# Shaping a nanobody against a ricin B lectin domain

Our target is a ricin B lectin domain-containing protein from Agaricomycetes.

Target sequence: MSQIQTGRYNIVNVKQRTVATLADPNDGTPLSADTSNFVDTAKWNVTRLGNGKYQLQNVGSANYANVVSRPPVGSTVEGRNAPTQWVIQETRVRGQYTIATTDSRLFWGLIDEETGTSVELAGSATDQRNWWIFTPTR

Starting nanobody, numbered sequentially along its chain: EVQLQASGGGLVQAGGSLRLSCAASRSVENLLVLGWYRQAPGKQRELVASILAGVATTYPDSVKGRFAISRDNAENTVYLQMNSLKPEDTAVYYCNTLRGPSIQFWGQGTQVTVSS

A model of the two together, with the target as the first chain:
């Protein structure tokens, strides 16, 4: 059981091989897929909190990955100036993680590899489209 | 424009080992997906190893268990360790990105020749 440590990361989708980005600081902008991992909009300050949950703050925009309250399946993960908490847990594959709502029911996912595809909450913990690699970056 | 230069090829007997190197003109940590390819005379170029984000590796069945790709950020280099080499592995080997600025430009490869 490997815990993600506080640090700066790219967040890479296992199936789609793209990174999660936040393109601008506007409240409500969806997180989206991109192929450029070296830009600040693709970098996340990931903080492990005292309760073992996480906040994810985009380096480029300073906004946090967040979601509407009581989100249904298909809800977009969005940038907001207020943080929320996420559960990050290793899958059955070492080094690959889910990022879930605090009730552990819905998971960040990408339905395809296209640039601009929104990160959306999905219901499956075992679909590799909902699995991520956290790779340290500057 | 990223330039990727493969080296380390040579003549080796079947059953032997060889390690190929791929030097990049930019930091390899900024190249999300890197791969090794090979092309034998009269055949199409084929992917023989890829690495996502420096950690997640993929291999076709023809080389799985014999070849290992790795990335070294400090040396700015991607490696292909080839073990238990067979005459069928004879080819020119290339490194390139699977996505990003260099995918359409193939430099000179490095020749690997495996004798029986």
């Amino acid at each position: 059981m490997s815990q993600i440590q506080t640090g700066r990361y790219n967040i890479v989708n296992v199936k789609q091989r793209t990174v999660a980005t936040l393109a601008d600081p506007n409240d409500g902008t969806p997180l989206s897929a991109d192929t450029s991992n070296f830009v600040d909009t693709a970098k996340w300050n990931v903080t492990r909190l005292g309760n073992g949950k996480y906040q994810l703050q985009n380096v480029g925009s300073a906004n946090y990955a967040n979601v509407v309250s009581r989100p249904p399946v298909g809800s977009t993960v969005e940038g907001r100036n207020a943080p929320t908490q996420w559960v990050i847990q290793e899958t059955r594959v070492r080094g690959q993680y889910t990022i879930a709502t605090t009730d552990s029911r819905l998971f960040w996912g990408l339905i395809d590899e296209e640039t601009g595809t929104s990160v959306e909450l999905a219901g499956s913990a075992t679909d590799q489209r909902n699995w991520w690699i956290f790779t340290p970056t500057r | 424009e990223v330039q990727l230069q493969a080296s380390g090829g040579g003549l080796v007997q079947a059953g032997g080992s060889l390690r190929l190197s791929c030097a990049a003109s930019r930091s390899v940590e900024n190249l999300l997906v890197l791969g090794w390819y090979r092309q034998a005379p009269g055949k199409q170029r084929e992917l023989v190893a890829s690495i996502l984000a420096g950690v997640a590796t993929t291999y076709p069945d023809s080389v799985k268990g014999r070849f290992a790709i790795s990335r070294d950020n400090a040396e700015n280099t991607v490696y292909l360790q080839m073990n238990s080499l067979k005459p069928e592995d004879t080819a020119v080997y290339y490194c390139n990105t699977l996505r990003g600025p260099s995918i359409q430009f193939w430099g000179q490869g490095t020749q690997v020749t495996v004798s029986s």

Every structure and binding outcome here is computed, and none is measured.

## CDR1 and its surroundings

We begin with N30D in the binder's CDR1 loop and P101A in its CDR3. The predicted binding verdict: improved. D30 rests against target F38, as the asparagine does, and its negative charge adds a salt bridge to target R138. Position 101 has no lasting contact either way, though binder R99 now meets target T35. The bridge may help, but the mutations arrive together, and we keep both.

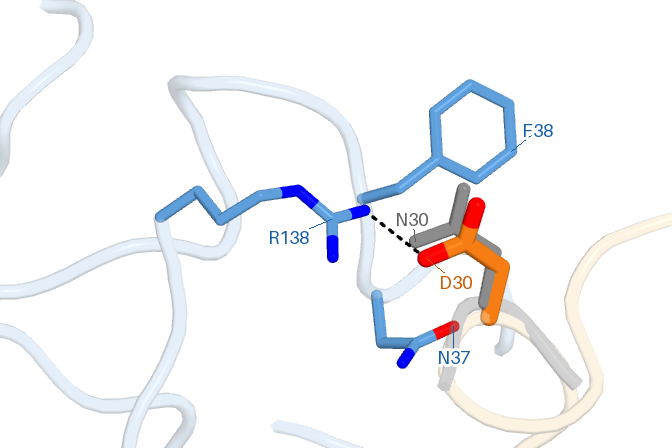
N30D beside target N37, F38 and R138, with the old side chain gray, the new one orange and target residues blue. Throughout, dashed lines are the polar contacts of just the one model drawn; a bond that most other predictions lack is treated as absent in the text.

Next comes L32I, in CDR1. This candidate's modelled affinity seems far lower than that of the running best. Leucine nestles against target V12, T18, V19 and N37, while the isoleucine version cannot be placed reliably, so no new contacts explain the drop. We keep leucine.

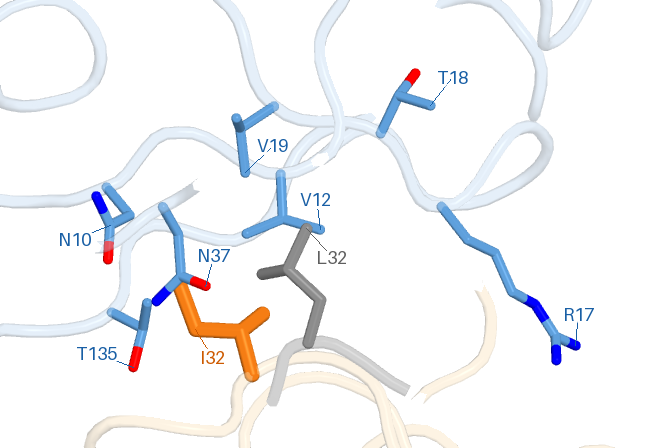
L32I among target V12, T18, V19 and N37.

## CDR2, CDR1 and the target's C-terminal stretch

Should we make V55I in CDR2 and I103T in CDR3, recognition of the target is expected to stay much the same. Valine lies against target I133, whereas isoleucine only grazes I133 and T135. Binder A53 gains contact with target V12 and T135, and position 103 stays unengaged. We take neither mutation.

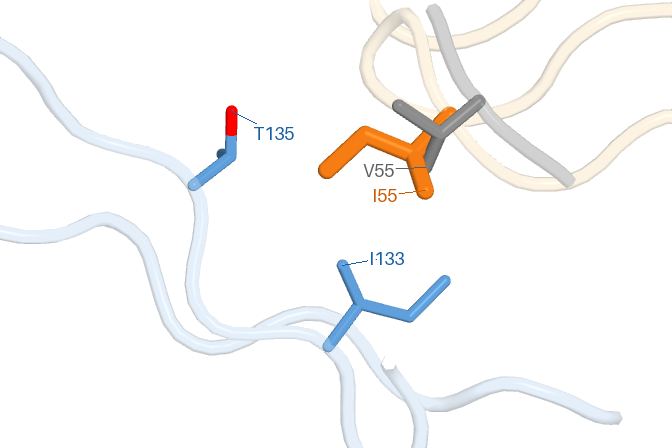
V55I near target I133 and T135.

With S50E and V55I, both in CDR2, predicted binding comes out stronger than for the running best. The serine's hydrogen bond to target R17 becomes a salt bridge, position 55 stays against target I133, and binder R99 leaves target T35. Pairing an acid with arginine is a plausible source of the gain, although S50E is not tested alone. Both go forward.

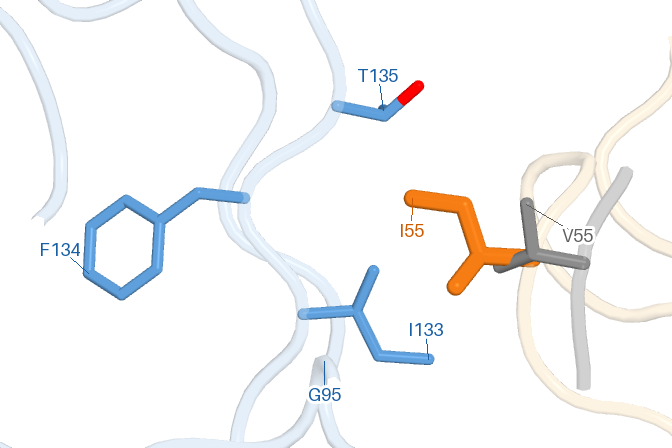
V55I with target G95, I133, F134 and T135.

Now E29F, in CDR1. The computed verdict on binding: worsened. Glutamate makes a backbone hydrogen bond to target N37 and a salt bridge to R138. Phenylalanine leans on target P136 and T137 instead, and binder A53 picks up target I133. The new packing apparently fails to repay the lost polar contacts, so E29 stays.

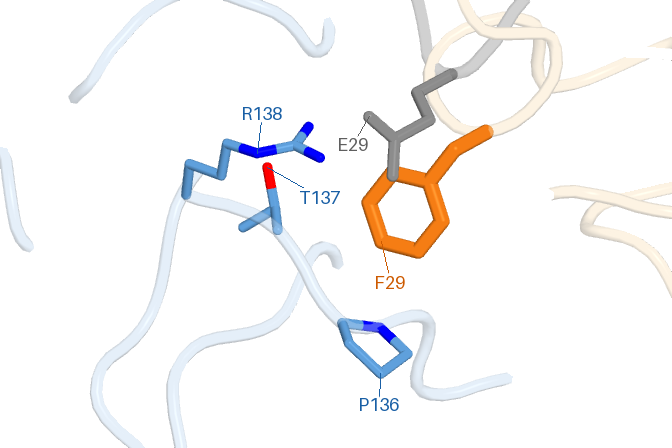
E29F beside target P136, T137 and R138.

Take S27P, also in CDR1. Its predicted affinity looks about level with the running best. Serine merely brushes target R138 and proline has no stable partner, so there is probably little at stake. We leave S27 alone.

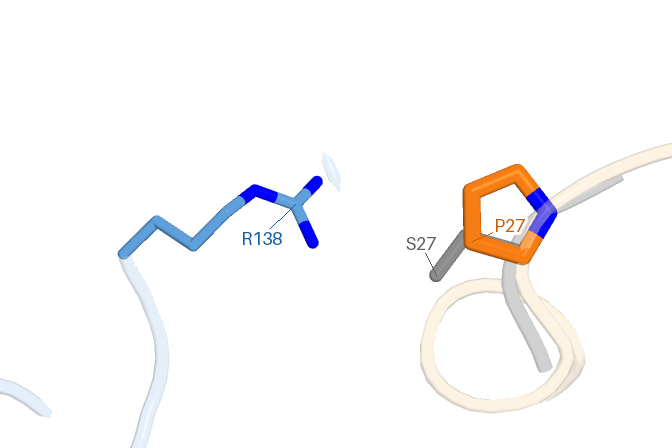
S27P and target R138.

Should we combine A53F and I55L in CDR2, modelled recognition deteriorates sharply. A53 fits against target V12 and makes a backbone hydrogen bond to T135, while I55 covers target I133. The candidate has no dependable bound arrangement. A ring may be too bulky so close to the target strand, but the leucine could also contribute. We drop both.

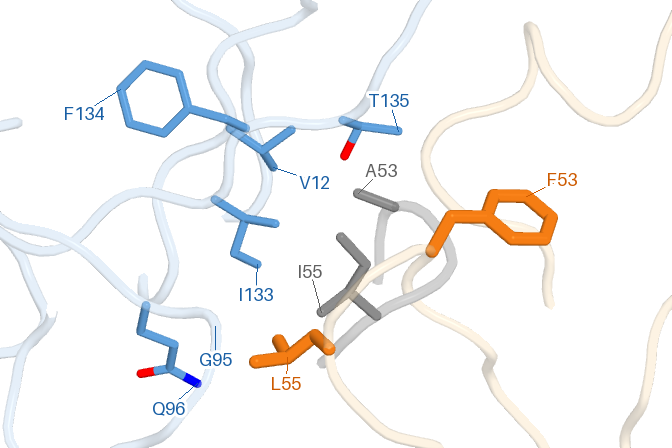
A53F and I55L facing target V12, I133 and T135.

## Around target R17 and the neighbouring hydrophobic patch

With E50A in CDR2 and L98Y in CDR3, computed binding comes out far weaker. Alanine cannot supply the salt bridge from E50 to target R17, and tyrosine adds bulk where leucine has no regular contact. The resulting structure is too uncertain to separate these effects, and neither mutation stays.

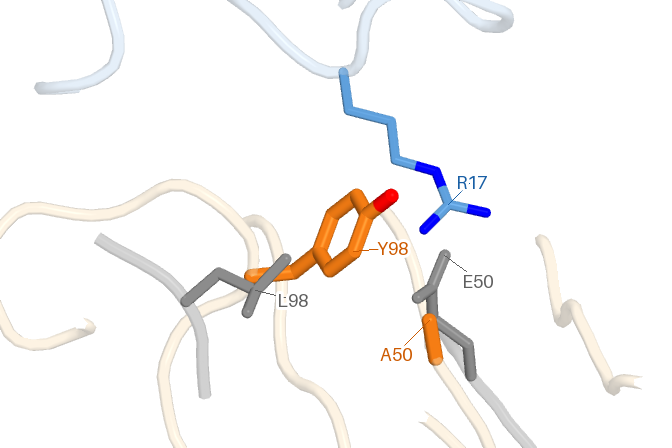
L98Y and E50A around target R17.

Now L98Q on its own. The predicted binding verdict: improved. Glutamine's amide gives this idle position a hydrogen bond to target R17, which binder E50 already holds. Binder R99 regains target T35 and binder A101 forms a backbone hydrogen bond to target E113, although binder L52 loses target V12. A polar partner seems to suit the arginine and may help seat CDR3. We carry Q98 forward.

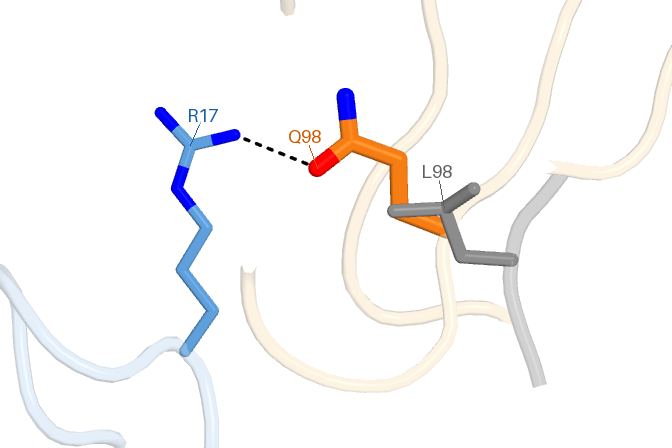
L98Q next to target R17.

Consider L52D in CDR2 with A101N in CDR3. Predicted affinity appears far below that of the running best. L52 lies across target V14, R17 and I133, and A101 has its backbone bond to target E113, but the candidate finds no convincing placement. Burying a charge on that largely nonpolar patch is probably costly, even near an arginine, though A101N may share the blame. Both are discarded.

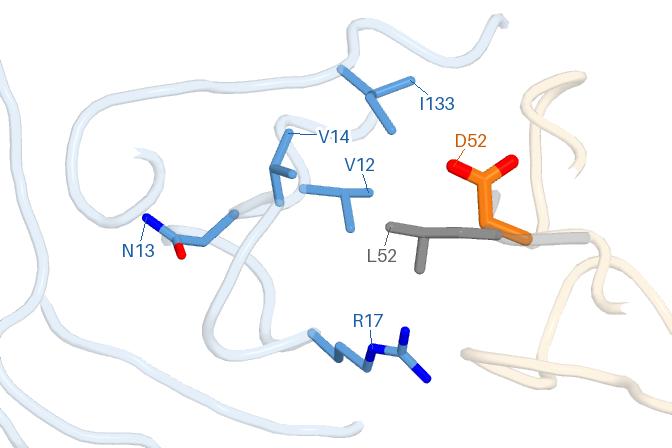
L52D, laid onto the earlier design's pose, with target V12, V14, R17 and I133.

Should we make A56L in CDR2 and Q98S in CDR3, recognition is predicted to deteriorate. Like alanine, L56 only skims target Q96 and I133, with a light touch on V14 as well. Binder L52 shifts from target V14 to V12, and binder A53 settles against target T135. Serine, presumably too short, loses the hydrogen bond to target R17, and the bond from binder A101 to target E113 goes too. Those losses may explain the result, and we keep neither mutation.

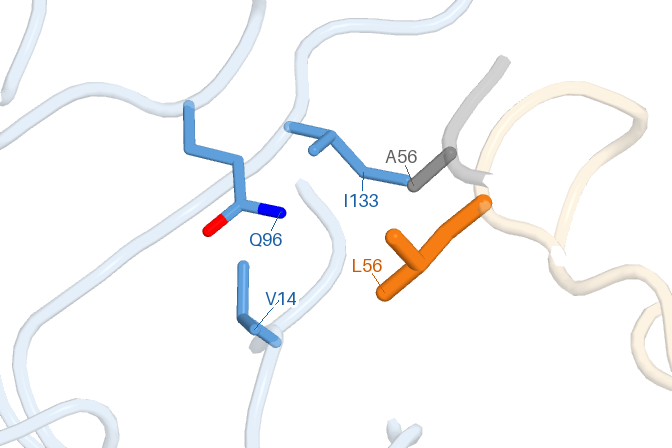
A56L near target V14, Q96 and I133.

With A53H alone, in CDR2, modelled binding comes out far weaker. Alanine tucks against target V12 and I133, with its backbone bonded to T135. Histidine leaves no trustworthy complex, which suggests that this spot has room for little more than a methyl group. A53 stays.

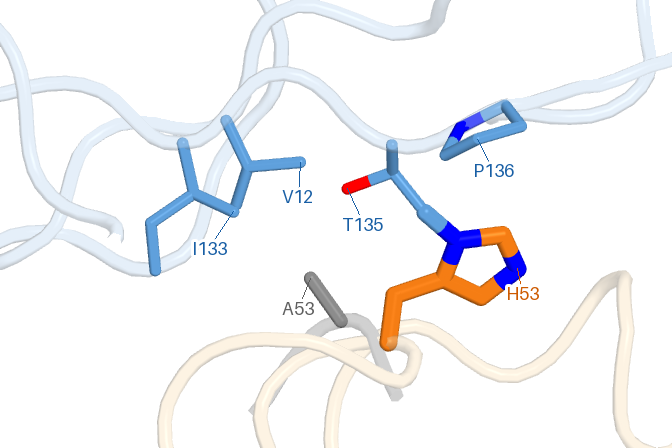
A53H among target V12, I133, T135 and P136.

## Across the three binding loops

We turn to D30T and L32G in CDR1. The computed binding verdict: much worse. In the running best, D30 touches target F38, and L32 touches target V19 and N37. Threonine removes a charge, while glycine removes a whole side chain and may loosen the loop. The new contacts are uncertain, so we cannot divide the loss between them. We reject the pair.

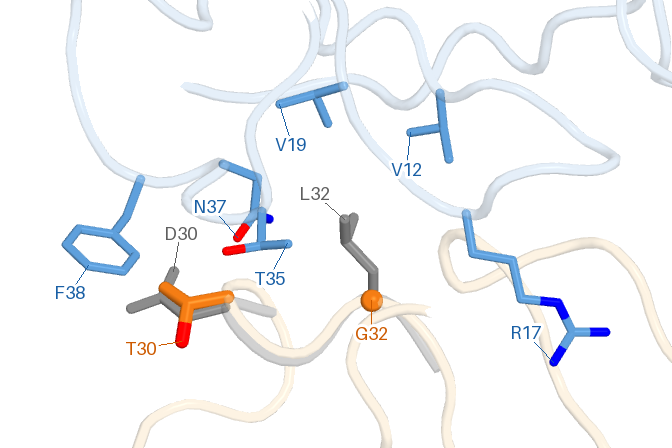
L32G and D30T, laid onto the earlier design's pose, with target V19, N37 and F38.

Next are L52T and I55V in CDR2. Expected affinity looks far lower than for the running best. Together, L52 and I55 cover target V14, R17, I133 and T135. Both replacements are smaller, threonine is more polar, and no clear binding geometry emerges. Thinner hydrophobic cover is a reasonable explanation. We retain L52 and I55.

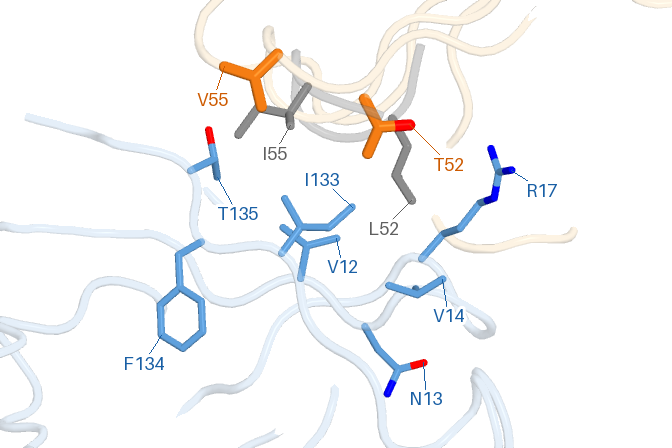
L52T and I55V facing target V14, R17, I133 and T135.

Should we make E50S in CDR2 and Q98R in CDR3, predicted recognition falls steeply. The salt bridge from position 50 to target R17 dwindles to a glancing contact, and position 98 swaps its hydrogen bond for a positive charge beside that same arginine. Binder A101 also lets go of target E113. Binder L32 and L52 gain target T18 and V12 respectively, but lost attraction and added repulsion probably outweigh that. Neither mutation is kept.

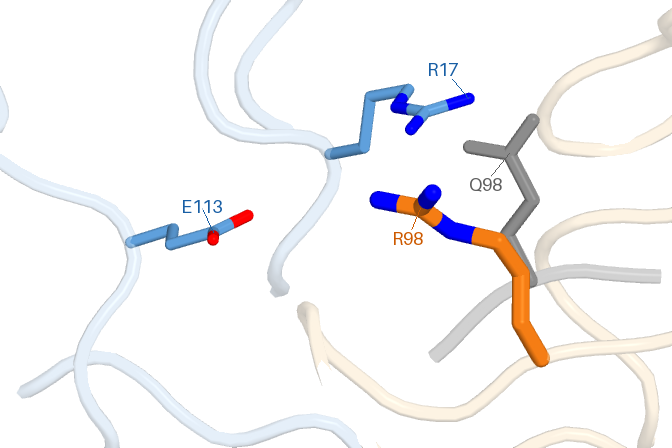
Q98R with target R17 and E113.

With Q98E and A101Y, both in CDR3, computed binding comes out weaker. E98 turns the hydrogen bond with target R17 into a salt bridge, and binder L52 gains target V12. Y101, however, loses the backbone bond to target E113 and hardly reaches R17. Perhaps tyrosine unsettles the loop, or perhaps another acid is unwelcome near binder E50. We cannot tell which, and we set both aside.

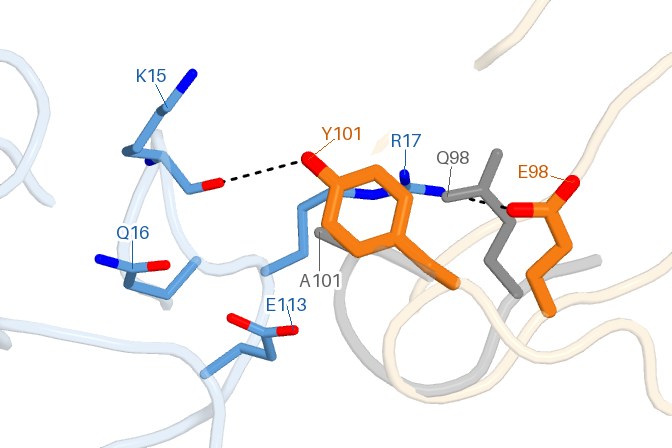
A101Y and Q98E near target K15, Q16, R17 and E113.

Now L32I again, on the present running best. The predicted binding verdict: improved. Isoleucine keeps leucine's contact with target N37 and gives up V19, while binder A101 comes to rest on target R17. These contacts do not readily explain why a mutation that fared so badly before now helps. The binder has since acquired S50E, V55I and L98Q, which may anchor it well enough to accommodate a different shape. We keep I32.

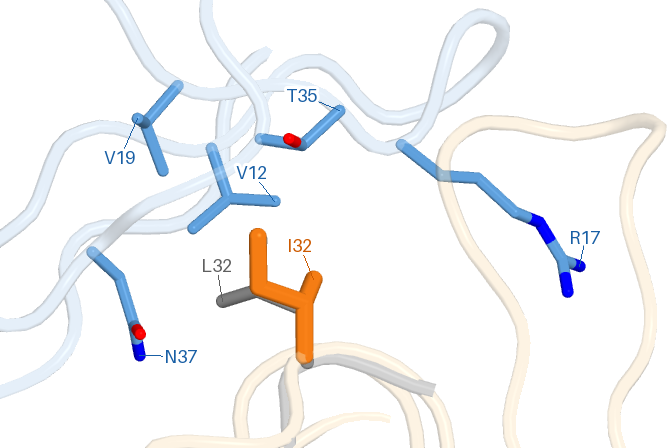
L32I among target V12, R17, V19, T35 and N37.

Consider A53R, in CDR2. Its modelled affinity seems far lower than that of the running best. Alanine still sits against target V12 and I133, with its backbone bond to T135, whereas the arginine version has no reliable position on the target. Crowding is the likely reason, consistent with phenylalanine and histidine here. We keep alanine.

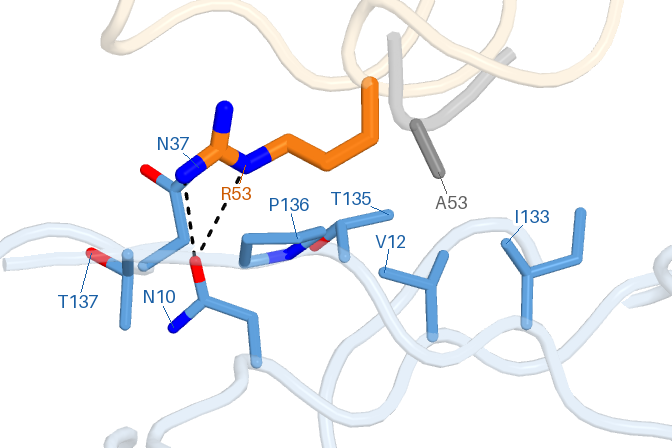
A53R near target V12, I133, T135 and P136.

## What this target wants from a binder

The best design overall carries N30D, L32I, S50E, V55I, L98Q and P101A. It is predicted to bind far better than the start, with a confidently modelled interface.

Its sequence: EVQLQASGGGLVQAGGSLRLSCAASRSVEDLIVLGWYRQAPGKQRELVAEILAGIATTYPDSVKGRFAISRDNAENTVYLQMNSLKPEDTAVYYCNTQRGASIQFWGQGTQVTVSS

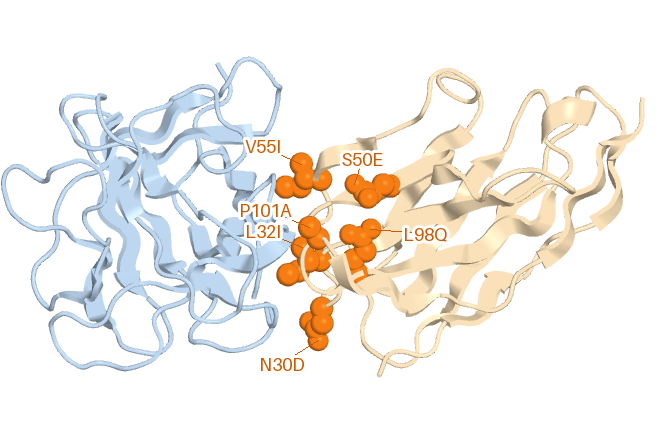
The whole final complex, with the target pale blue, the binder pale orange and side chains that differ from the start as orange spheres.

The predictions favor surrounding target R17 with complementary binder groups: an acid at 50, a neutral amide at 98, and nonpolar contact from V33, L52 and A101. In CDR3, the small A101 also bonds through its backbone to target Q16 and E113. Binder S102 bonds to that same glutamate, and binder R99 rests on target T35.

Over target V12, V14, I133 and T135, they favor hydrophobic leucine and isoleucine at binder positions 52 and 55, with a small alanine at 53. In CDR1, they favor E29, backbone-bonded to target N37, and D30 against target F38, although neither retains its salt bridge to target R138 in the final model. Binder position 32 suits a branched hydrophobic residue, with the choice depending on the rest of the interface.

They argue against bulk at 53 and phenylalanine at 29. Less directly, because the evidence comes from paired mutations, they also disfavor small or polar residues at 52, glycine at 32, losing the acid at 50, and placing a positive charge beside target R17.